Student: The target is a putative addiction module toxin from Protochlamydia, possibly a single domain of it: MKRYKLKFDCDLKKILSKIPKYDGVLLRKRMTLLEEDPRPNGALKLKGQDNSYRIRCGKYRIIYEIKDNELIVLIIDVDSRKDVYKGL

The starting nanobody, numbered sequentially along its chain, is: QVQLVESGGGLVQPGGSLRLSCAASGSGFSKYGMGWYRQAPGEQRESVASMVDPREIYYADSVKGRFTISRDNAKNTVALQMNSLKPEDTAVYYCHAIRLTPRSADDYWGQGTQVTVSS

Tutor: All structures and outcomes here are computed by a prediction model, not measured in an assay.

Student: Is this binder improved by Y to E at position 58?

Tutor: It appears not; predicted binding worsens. In CDR2, Y58 lies against the target's K21, Y22 and V25, and with glutamate the model cannot place the binder reliably. A small, charged side chain probably covers this patch poorly.

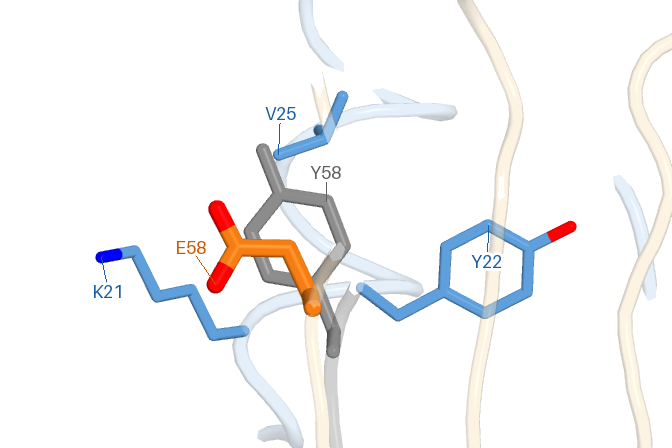
Y to E at position 58 beside the target's K21, Y22 and V25, with the old side chain gray, the new one orange and target residues blue. These views use one predicted model apiece and draw its polar contacts as dashes; the text follows the consensus of the predictions, so the two can differ.

Student: Does R to T at position 103 help or hurt?

Tutor: It hurts, by prediction, and the pose becomes uncertain. R103, in CDR3, forms a salt bridge with the target's D37 and rests against N41, with a hydrogen bond between their backbones. Threonine lacks arginine's reach and charge.

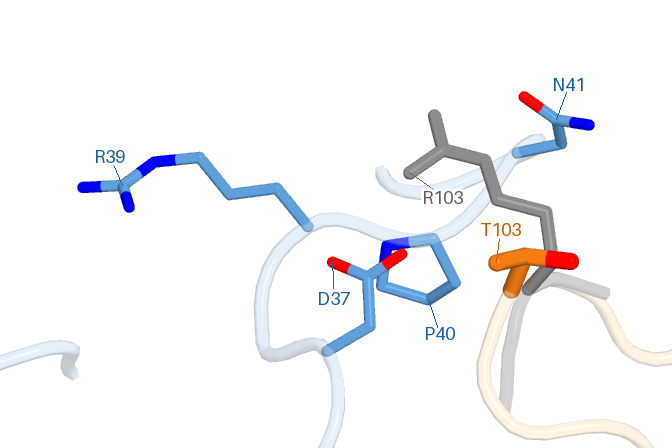
R to T at position 103, with the target's D37, R39, P40 and N41.

Student: How would binding shift with S to F at position 50 plus R to I at position 103?

Tutor: It would likely weaken, again with no dependable pose. Phenylalanine may crowd the spot where S50, in CDR2, meets the target's Y22, and isoleucine cannot pair with the target's D37. Either mutation could be responsible.

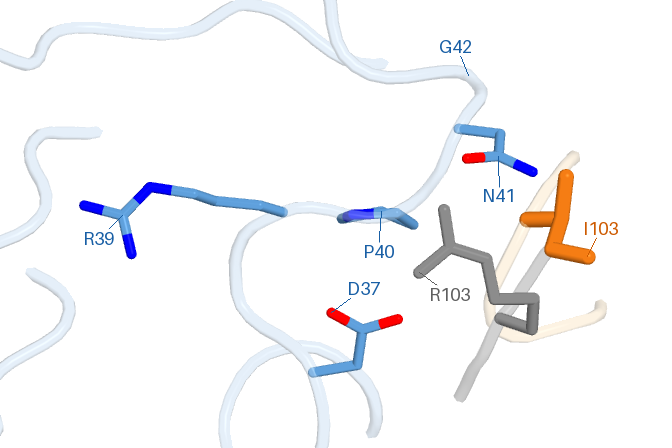
R to I at position 103, with the target's D37 and R39 through G42.

Student: Is the binder improved by G to N at position 33?

Tutor: It appears so in the model, and this variant becomes the parent sequence. G33, in CDR1, only grazes the target's Y22, while asparagine also brushes L26. The binder's V52 gains contact with the target's V25 and K29, and its L100 with L26, suggesting a closer fit along that helix.

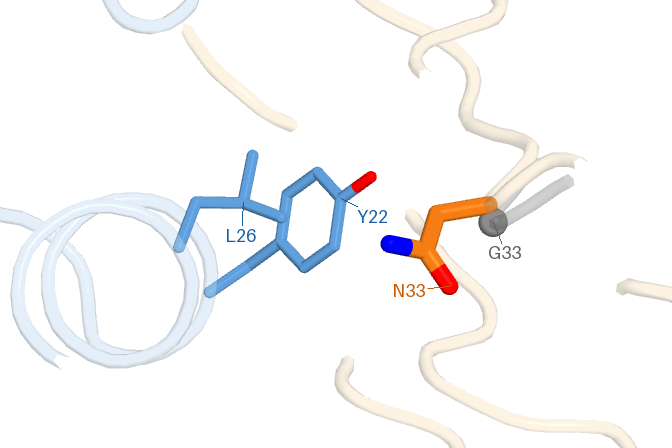
G to N at position 33, with the target's Y22 and L26.

Student: Does D to G at position 107 help or hurt?

Tutor: It is predicted to hurt. D107, in CDR3, forms a salt bridge with the target's R56, whereas glycine makes no lasting contact. The backbones of the binder's T101 and S104 also lose their hydrogen bonds to the target's R30, so the aspartate may help position the loop.

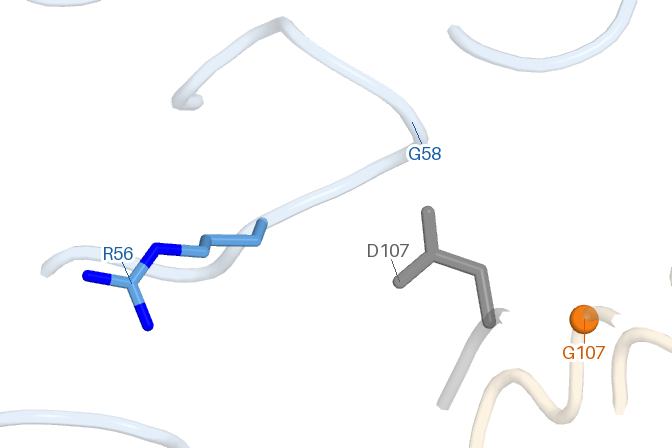
D to G at position 107, with the target's R56 and G58.

Student: How would binding shift with Y to Q at position 58?

Tutor: It would likely weaken. Where tyrosine covers the target's K21, Y22 and V25, glutamine just skims K21 and Y22, and the binder's S104 loses its bond to the target's R30. Since neutral glutamine fares poorly like glutamate, the missing ring is a likelier cause than charge.

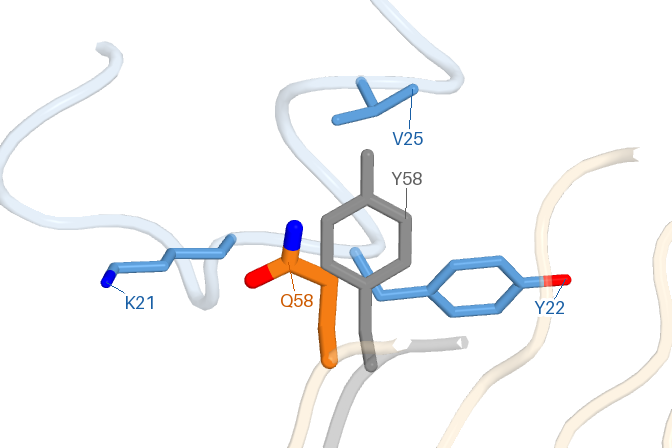
Y to Q at position 58, with the target's K21, Y22 and V25.

Student: Is the binder improved by V to I at position 52 together with Y to W at position 58?

Tutor: It appears not; predicted binding hardly changes, so the parent sequence stays. Both CDR2 residues keep the target's Y22 but give up V25, with position 52 also losing K29 and position 58 losing K21. New contacts may compensate: the binder's A105 meets the target's I55 and bonds to N41 backbone to backbone, and its W109 meets the target's G58.

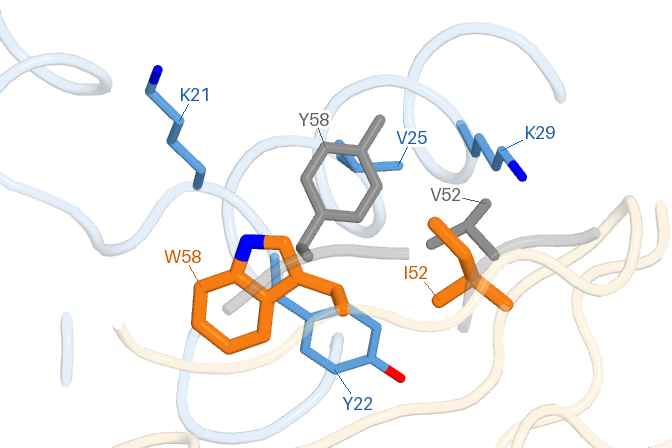
V to I at position 52 and Y to W at position 58, with the target's K21, Y22, V25 and K29.

Student: Does R to L at position 103 help or hurt?

Tutor: It hurts in the prediction. Leucine retains the backbone bond with the target's N41 but loses another hydrogen bond to it and the salt bridge to D37. The binder's S47 gains the target's Y22, while its L100 leaves L26. A nonpolar side chain seems a poor match for these polar partners.

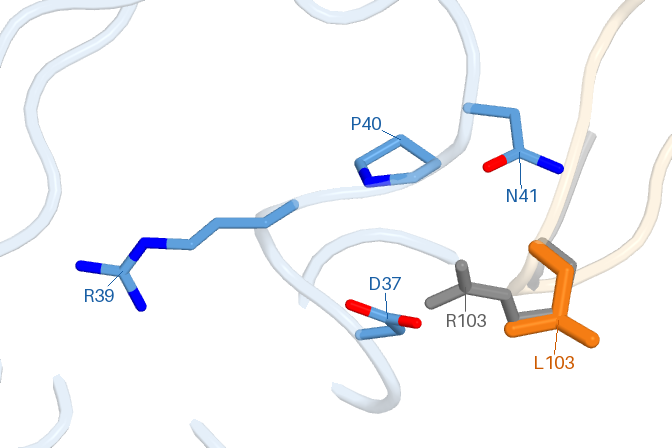
R to L at position 103, with the target's D37, R39, P40 and N41.

Student: How would binding shift with N to D at position 33 and D to N at position 107?

Tutor: It would likely weaken, and the binder settles in a different pose. D33 leaves the target's Y22 and L26 for a salt bridge with R28, while N107 hydrogen-bonds to the target's E35 instead of pairing with R56. Relocating a negative charge may redirect the binder, though the mutations' effects cannot be separated.

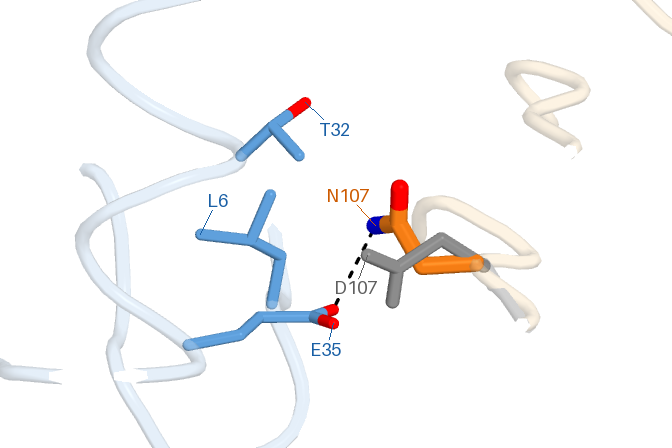
D to N at position 107, with the old binder laid onto the new pose beside the target's L6, T32 and E35.

Student: Is the binder improved by T to W at position 101 with D to L at position 107?

Tutor: It appears not; predicted binding worsens sharply, and no trustworthy pose emerges. In the parent sequence, T101's backbone bonds to the target's R30 and D107 pairs with R56. Leucine removes that charge and tryptophan might distort CDR3, but their shares of the loss are unknown.

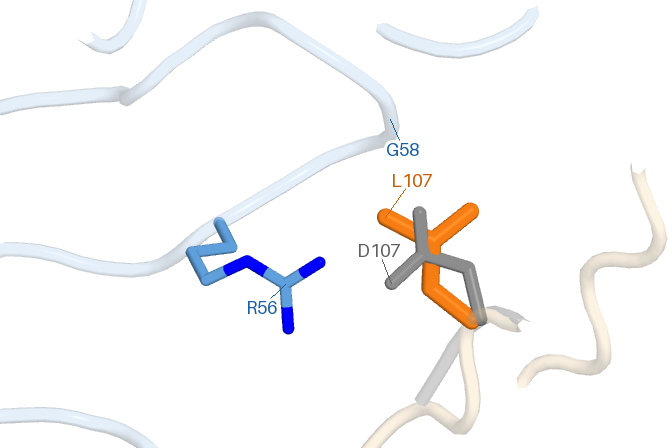
D to L at position 107, with the variant laid onto the parent's pose beside the target's R56 and G58.

Student: Does M to F at position 51 help or hurt?

Tutor: Neither, by prediction, so it is not kept. Both side chains make only glancing contact with the target's Y22, which may explain this CDR2 position's tolerance. The binder's Q44 and S47 gain contacts with the target's K59 and Y22, respectively, while its V52 loses K29 and its Y58 loses V25.

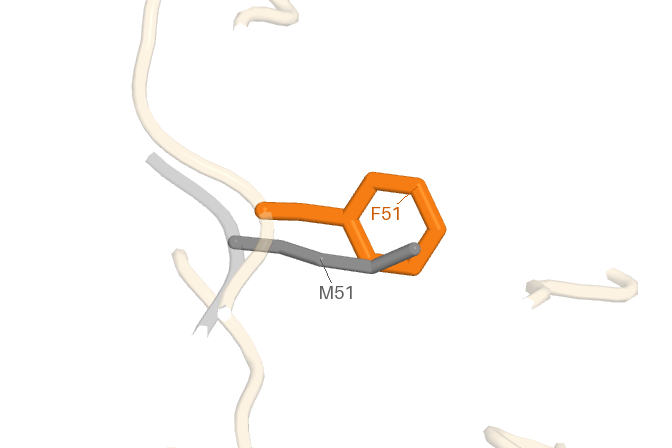
M to F at position 51, with no target residue close enough to be drawn.

Student: How would binding shift with H to T at position 96?

Tutor: It would likely weaken greatly, leaving the pose in doubt. H96 only brushes the target's G58, too little to explain that. Sitting at the base of CDR3, it may support the loop's shape.

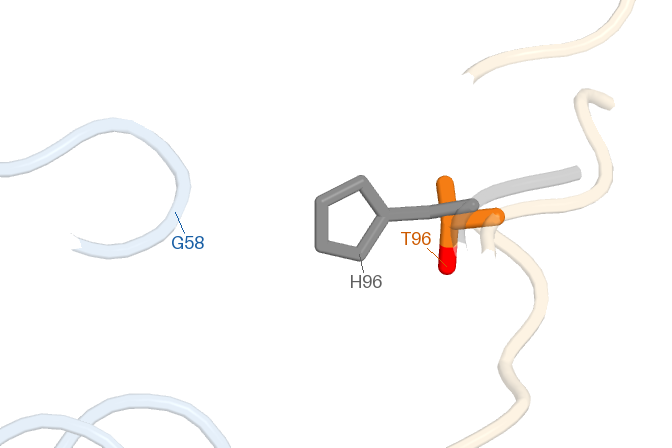
H to T at position 96, with the target's G58.

Student: Is the binder improved by S to T at position 50?

Tutor: It appears not; predicted binding worsens. Both residues sit against the target's Y22, so the contacts offer no explanation. There may be little room for an extra methyl group.

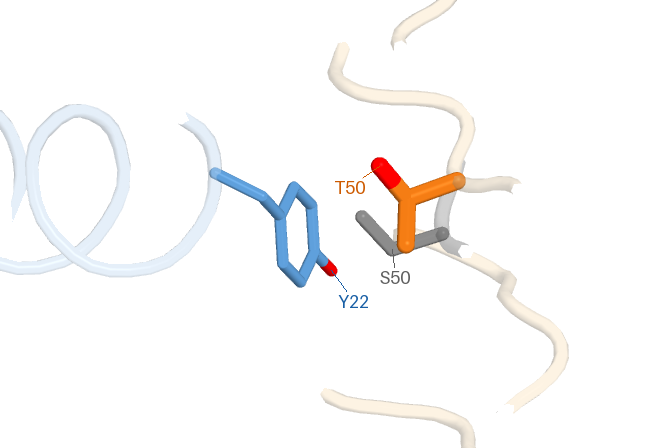
S to T at position 50, with the target's Y22.

Student: Does A to T at position 105 help or hurt?

Tutor: It helps greatly in the prediction, and this variant becomes the parent sequence. A105, in CDR3, lightly touches the target's R30 and R56, whereas threonine hydrogen-bonds to R30. Its hydroxyl can accept a bond from arginine while adding little bulk, which probably outweighs the binder's V52 losing the target's K29.

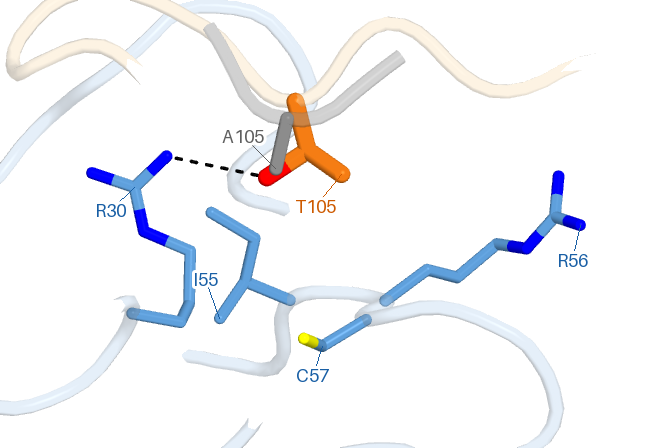
A to T at position 105, with the target's R30, I55, R56 and C57.

Student: How would binding shift with T to W at position 105?

Tutor: It would likely weaken greatly. Tryptophan trades the bond to the target's R30 for contact with L26, C57 and G58. The binder's R103 gains a hydrogen bond to N41, but its Y37, L100 and S104 lose the target's D23, L26 and R30, respectively. The bulky ring seems to unsettle the surrounding fit.

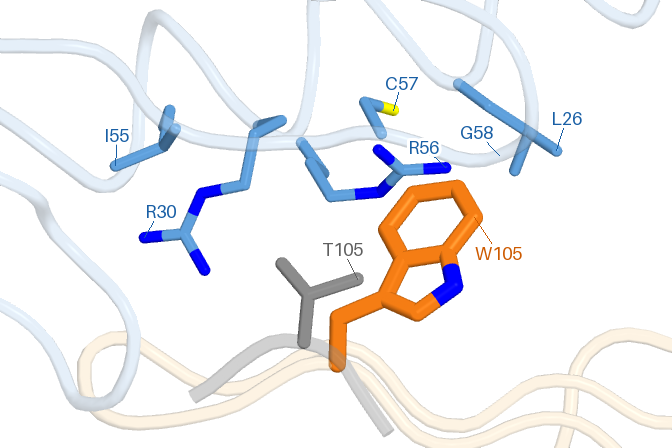
T to W at position 105, with the target's L26, R30 and I55 through G58.

Student: Is the binder improved by T to I at position 105?

Tutor: It appears not; predicted binding falls steeply. Isoleucine is branched like threonine but has no hydroxyl, and it merely grazes the target's R30 and R56, as alanine does. That points to the hydrogen bond as threonine's advantage.

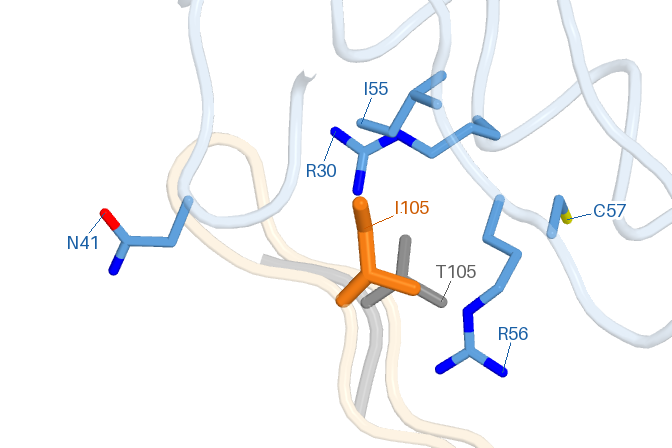
T to I at position 105, with the target's R30, N41, I55, R56 and C57.

Student: Does R to V at position 103 help or hurt?

Tutor: It is predicted to hurt badly. In this parent sequence, R103's only steady contact is the backbone bond with the target's N41, and valine keeps it, so the contacts don't account for the drop. Losing positive charge near the target's D37 may still matter.

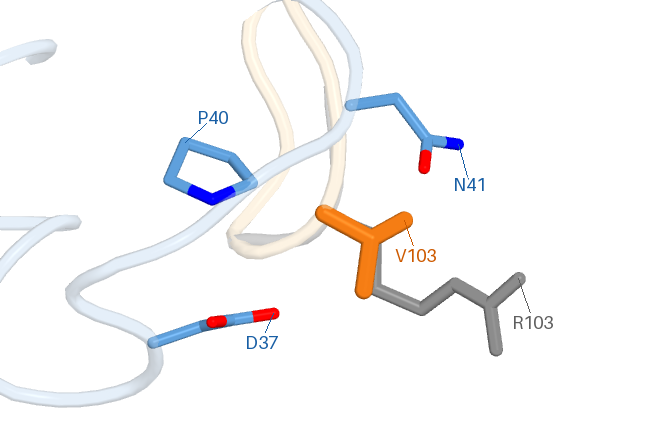
R to V at position 103, with the target's D37, P40 and N41.

Student: How would binding shift with N to W at position 33 and L to Q at position 100?

Tutor: It would probably strengthen, and both mutations are kept. N33 only skims the target's Y22, L26 and K29, whereas tryptophan's broad ring lies across them and V25. In CDR3, L100 rests against the target's L26 and K29; glutamine keeps K29 and hydrogen-bonds to L26's backbone. The binder's Y37 and P102 lose hydrogen bonds to the target's D23 and R30, respectively. Either mutation, or both, could supply the gain.

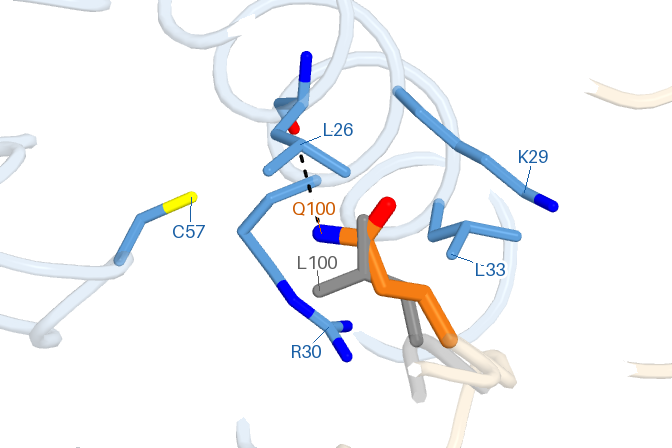
L to Q at position 100, with the target's L26, K29, R30, L33 and C57.

Student: Which design comes out best overall?

Tutor: That last variant, which differs from the start by G to W at position 33, L to Q at position 100 and A to T at position 105. Its predicted binding is far better than the start's, with a confidently modelled interface: QVQLVESGGGLVQPGGSLRLSCAASGSGFSKYWMGWYRQAPGEQRESVASMVDPREIYYADSVKGRFTISRDNAKNTVALQMNSLKPEDTAVYYCHAIRQTPRSTDDYWGQGTQVTVSS

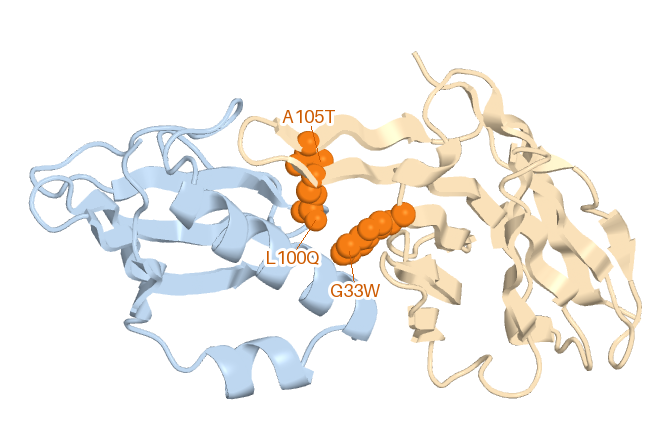
The final complex, with the target pale blue, the binder pale orange and side chains that differ from the start as orange spheres.

Student: What does this target want from a binder?

Tutor: The predictions favor aromatic and nonpolar cover for the target's helix around Y22, V25 and L26, provided by the binder's W33, Y37, V52, Y58 and I98, with a small serine at position 50. W33's benefit is seen only alongside Q100.

From CDR3 they favor mostly polar partners. The binder's T105 and the backbones of T101 and S104 bond to the target's R30, its R103 engages D37, R39 and N41, and its Q100 bonds to L26's backbone, while P102 rests against the target's L33 and E36. They also favor keeping the binder's H96 and D107, although neither makes a steady contact in the final model.

They disfavor trading the ring at position 58 for a smaller polar group, enlarging position 50, putting short uncharged residues at 103, and placing large hydrophobic side chains at 105, where a compact hydrogen-bonding one does best.